Designing a minibinder against a flavin reductase family protein

The target, a flavin reductase family protein from Emcibacteraceae: MMEKALAGAMRRYASSVSVVSCRDRDGNCYAVTATAVSSVSFDPPSMLVCLNRKTALADVLVKVEEFAINFLNSNQVAVSNDCAGGRKAGERVEAENWNMEGDGTPTLKGAQAVILCRRTENHTYGSHEIFIGDVVDVEIEEKVDPLIYLNGQYGTFSPFPAAE

The starting design, a 91-residue minibinder: SAYDKLSKKQKKKYKKSKKRRKRIRKALVEMGIDLDDLDDFGFDVMFNQYDDDTLYSEFKEYGVTKEDIKFIKEFINDIGPELAYELVVEN

The site spans target strands (Thr33, Asn52, His128, Tyr149, Tyr154), helices (Lys4, Arg11, Ala84, Arg92) and loops (Lys54, Thr55, Gly152). All structures and binding effects here are computed, not measured. Every replacement is in the binder, and each trial starts from, and is compared with, the best design so far.

1. Are Leu38Ile, Asp44Arg and Asp78Ser together predicted to be deleterious to binding? Result: Yes, and they are dropped. Ile38 rests against target Gly85, but the binder loses two salt bridges, from Asp44 to target Arg11 and from Asp78 to target Lys4. The lost charge pairing is a plausible cause, though no replacement is tested alone.

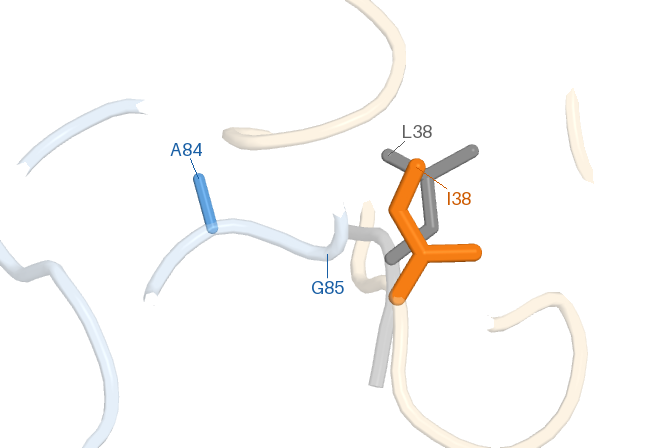
Leu38Ile beside target Ala84 and Gly85, with the old side chain gray, the new one orange and target residues blue. Throughout, dashed lines are the polar contacts of just the one model drawn; a bond that most other predictions lack is treated as absent in the text.

2. Should I expect Asp37Glu, Val45Lys and Gln49Glu to boost binding? Result: No, expect a large decline; all are discarded. Originally, Asp37 pairs with target Arg92, Val45 lies against target Tyr149 and Tyr154, and Gln49 touches that same Tyr154. The variant cannot be placed reliably on the target, so no contacts explain the loss.

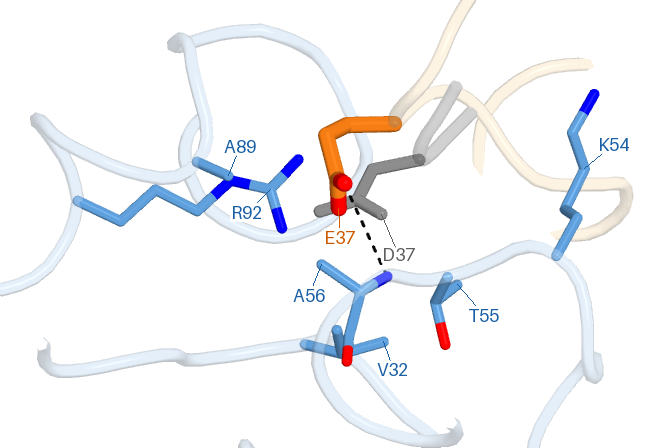
Asp37Glu near target Thr55, Ala56 and Arg92.

3. Is predicted binding worse or better with Lys5Ile, Val45Tyr and Tyr85Glu? Result: Far worse, and none is kept. Before the change, Lys5 forms a salt bridge with target Glu3, and Tyr85 grazes target Lys54. Again no dependable binding arrangement emerges. Both this trial and the previous one enlarge position 45, which suggests crowding without proving it.

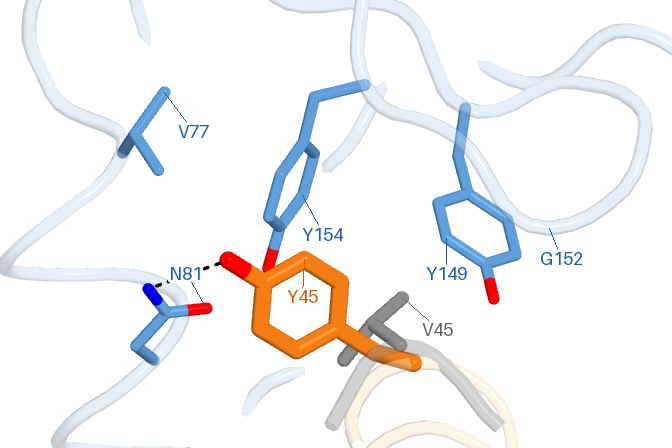
Val45Tyr near target Asn81, Tyr149 and Tyr154.

4. Is Asp37Glu alone predicted to be deleterious? Result: No, it is about neutral, and Asp37 stays. The longer acid in this loop preserves the salt bridge to target Arg92 and the hydrogen bond to target Ala56's backbone, adding contact with target Ala89. Trial 2's decline therefore probably involves its other replacements.

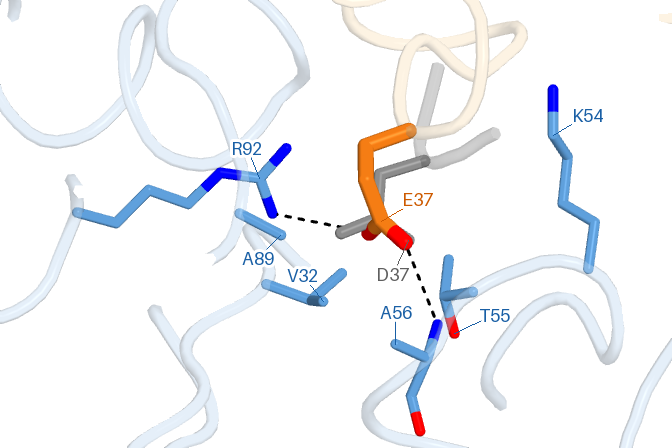
Asp37Glu beside target Ala56, Ala89 and Arg92.

5. Should I expect Val45Ala to boost binding? Result: Yes, a boost is predicted, and this becomes the best design so far. Valine, in helix 2, touches target Tyr149 and Tyr154. Alanine gives up the latter but gains a backbone hydrogen bond to the former, and binder Asp40 now hydrogen-bonds to target Asn52. The smaller side chain may let the helix settle closer.

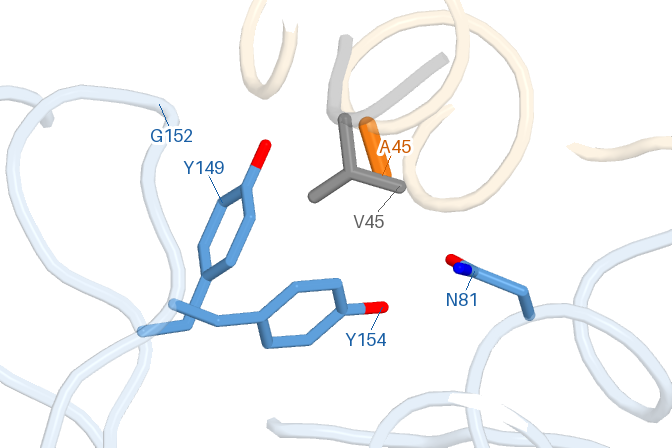
Val45Ala beside target Tyr149 and Tyr154.

6. Is predicted binding worse or better with Asp44Asn? Result: Far worse, so Asp44 stays. This helix 2 aspartate forms a salt bridge with target Arg11 and a hydrogen bond with target Tyr149; with asparagine, the complex has no trustworthy model. The two side chains are similar in size, so the negative charge probably matters.

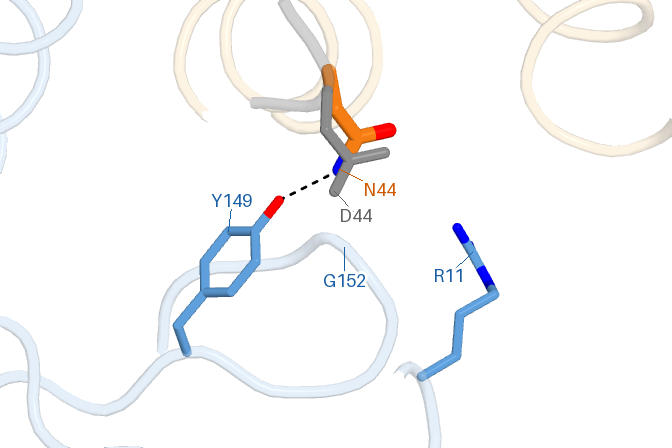
Asp44Asn near target Arg11 and Tyr149.

7. Is Ala45Lys predicted to be deleterious? Result: Yes, and Ala45 stays. Lysine reaches target Asn81 and Tyr154, but the backbone bond to target Tyr149 disappears. Binder Gln49 also loses its bond to target Asn81, and binder Phe41 its contact with target Tyr154. A long side chain here seems to displace its neighbours.

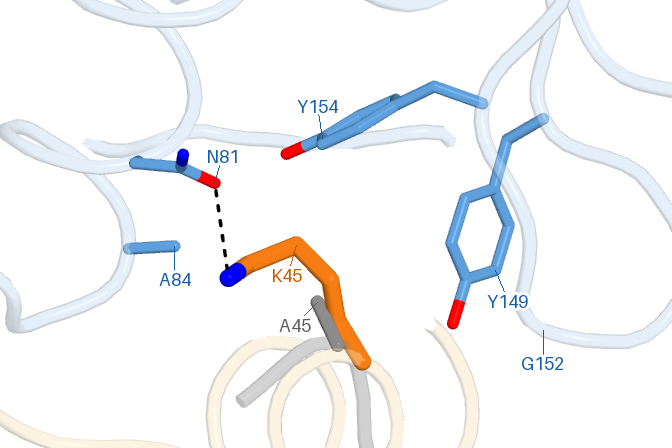
Ala45Lys among target Asn81, Tyr149 and Tyr154.

8. Should I expect Phe41His to boost binding? Result: No, expect a decline; Phe41 stays. From helix 2, phenylalanine nestles among target Thr33, Thr35, Ala84, Tyr149 and Tyr154. Histidine hydrogen-bonds to target Tyr154 but loses target Thr35 and Ala84. The pocket apparently prefers the larger, nonpolar ring.

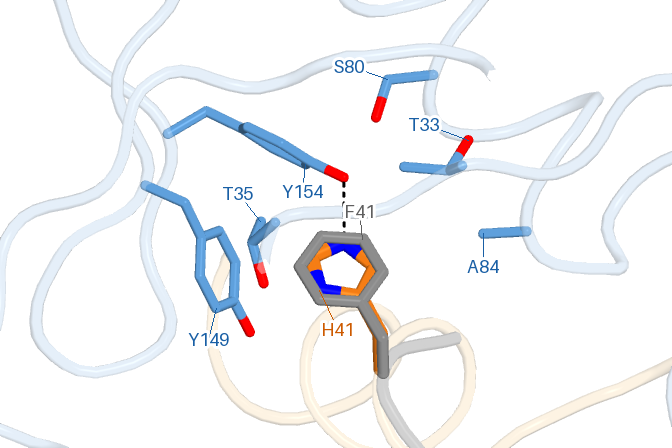
Phe41His among target Thr33, Thr35, Ala84, Tyr149 and Tyr154.

9. Is predicted binding worse or better with Glu90Trp? Result: Worse, so Glu90 stays. In helix 5, tryptophan leans on target Lys54, which glutamate only brushes. Elsewhere, binder Asp37 shifts its contacts, and binder Asp34 loses hydrogen bonds to the backbone of target Gly85 and Ala89. That disturbance may outweigh the added contact.

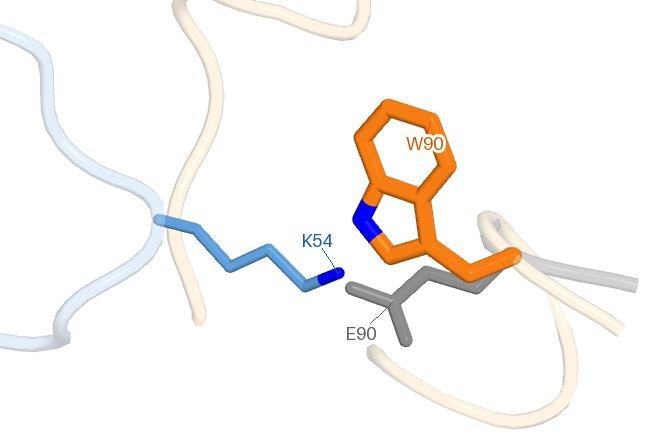
Glu90Trp beside target Lys54.

10. Is Tyr85Phe predicted to be deleterious? Result: No, it is about neutral, and Tyr85 stays. Either ring lies against target Lys54 from helix 5, so the hydroxyl seems to contribute little.

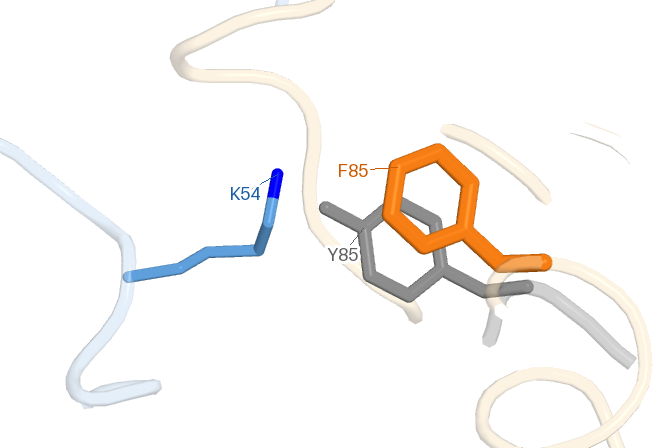
Tyr85Phe beside target Lys54.

11. Should I expect Asn48Phe to boost binding? Result: Yes, a boost is predicted, giving a new best design so far. Asparagine, in helix 2, touches target Gly152; phenylalanine keeps that contact and adds target Arg11. An aromatic ring can lie favorably along arginine's flat, positive group, which may explain the gain.

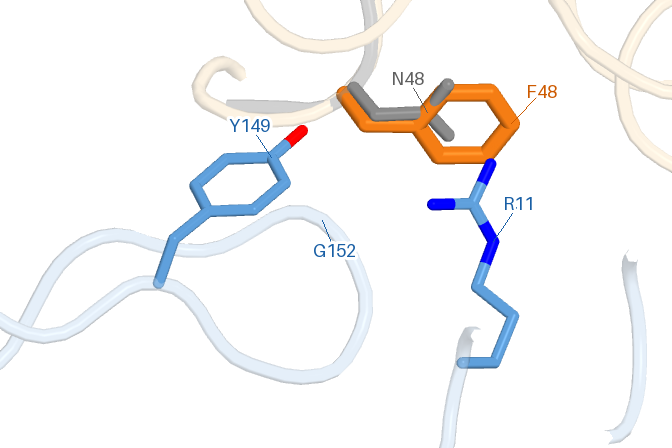
Asn48Phe beside target Arg11 and Gly152.

12. Is predicted binding worse or better with Val89Leu? Result: Neither; it is essentially unchanged, and Val89 stays. Neither side chain at this helix 5 position makes lasting contact with the target.

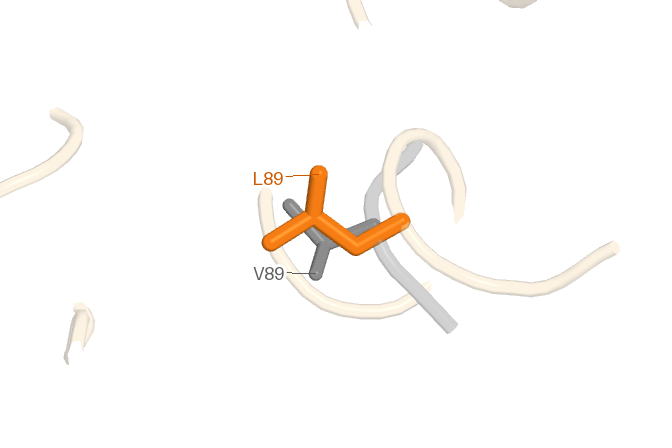
Val89Leu, with no target residue close enough to draw.

13. Are Met31Lys, Asp39Asn and Asp40Glu together predicted to be deleterious? Result: No, they are advantageous, and all enter the best design so far. Position 31, in helix 1, stays clear of the target. Loop position 39 trades contact with target Asn52 and Thr55 for a hydrogen bond to target Thr33's backbone. Glu40, in helix 2, keeps aspartate's bond to target Asn52 and also reaches target His128. The new bonds plausibly help, but no single replacement can be credited.

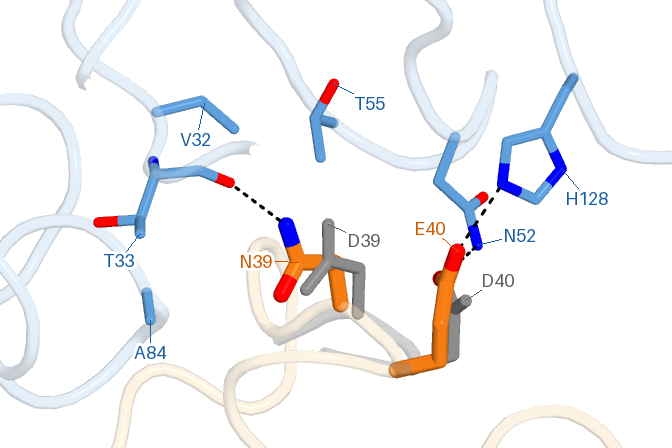
Asp39Asn and Asp40Glu near target Thr33, Asn52, Thr55 and His128.

14. Should I expect Val89Leu to boost binding in this updated design? Result: No, expect no real change; Val89 stays. As with valine, leucine finds no consistent partner on the target.

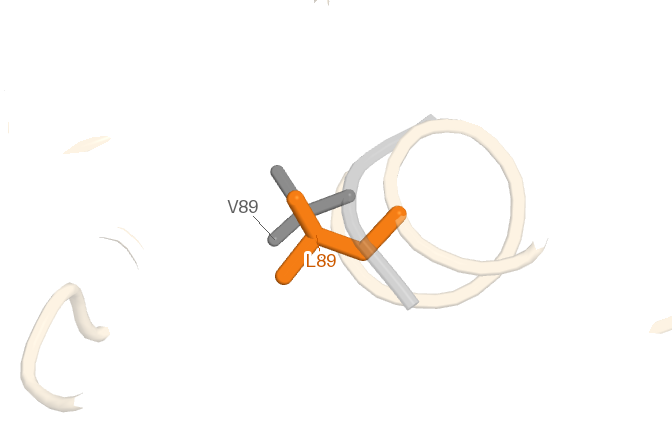
Val89Leu, with no target residue within drawing range.

15. Is predicted binding worse or better with Gly42Ala? Result: Far worse, so Gly42 stays. Glycine, in helix 2, just skims target Ala84. The added methyl presses against that residue, and binder Phe41 loses contact with it. There is probably too little room here for a side chain.

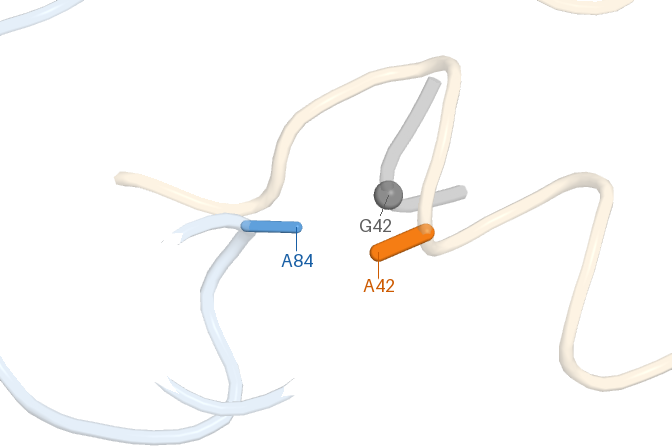
Gly42Ala beside target Ala84.

16. Are Gln10Asp, Val29Glu and Val89Leu together predicted to be deleterious? Result: No, they are about neutral, and none is kept. In helix 1, Asp10 touches target Met1 less than glutamine does, and position 29 stays off the interface. Leu89 grazes target Lys54, while binder Glu90 loses its salt bridge to that lysine. These contacts may be peripheral, or their effects may cancel.

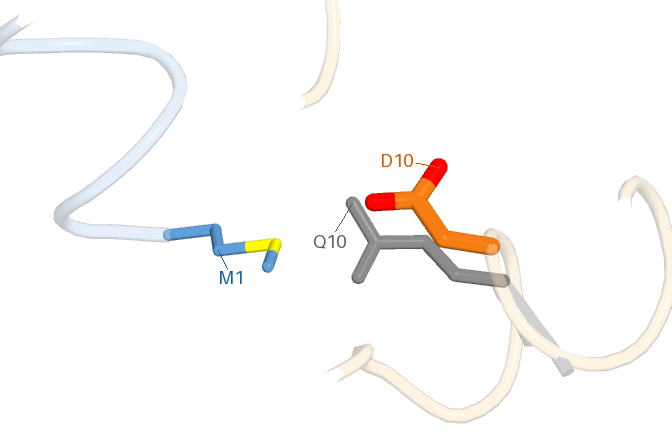
Gln10Asp near target Met1.

17. Should I expect Asp37Glu to boost binding in the present design? Result: No, expect a decline; Asp37 stays. Glutamate retains the salt bridge to target Arg92 but loses the backbone hydrogen bond to it. Binder Asp34 also loses its salt bridge to that arginine, and binder Phe41 its contact with target Ala84. The extra length, tolerated in trial 4, seems to suit the remodelled interface less well.

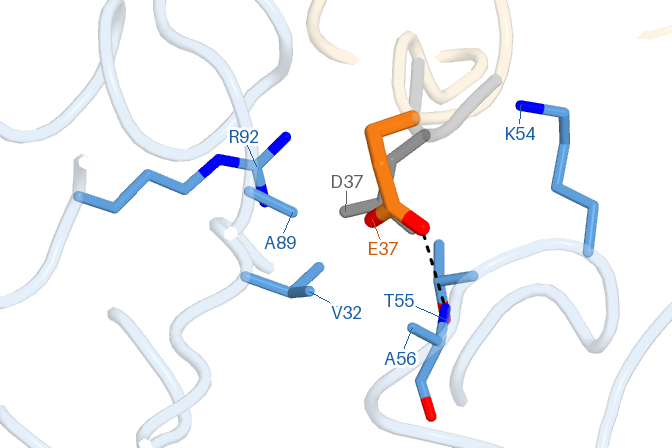
Asp37Glu near target Thr55, Ala56, Ala89 and Arg92.

The best design overall comes from trial 13 and carries Met31Lys, Asp39Asn, Asp40Glu, Val45Ala and Asn48Phe. It is predicted to bind far better than the starting design, with a confidently modelled interface.

Its sequence: SAYDKLSKKQKKKYKKSKKRRKRIRKALVEKGIDLDDLNEFGFDAMFFQYDDDTLYSEFKEYGVTKEDIKFIKEFINDIGPELAYELVVEN

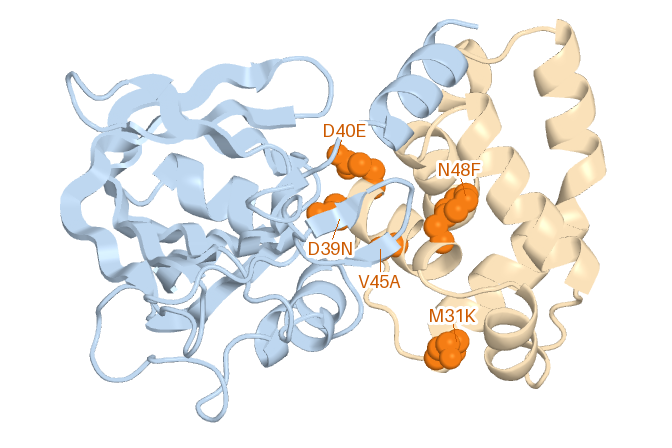
The final complex, with the target pale blue, the binder pale orange and side chains that differ from the start as orange spheres.

For this target, the predictions favor an interface built on binder helix 2 and the loop before it. They favor a nonpolar ring at binder position 41 for the pocket by target Tyr149 and Tyr154, glycine at 42 opposite target Ala84, and a small alanine at 45. Target Arg11 is best met by an acid at binder position 44 and an aromatic ring at 48. Binder Asp34 and Asp37 pair with target Arg92, while binder Asn39 and Glu40, favored as part of a group, hydrogen-bond to target Thr33, Asn52 and His128.

The predictions argue against removing the charge at binder position 44, adding bulk at 42 or 45, placing histidine at 41 or tryptophan at 90, and lengthening 37 in the final design. Conservative replacements at 85 and 89 make little predicted difference.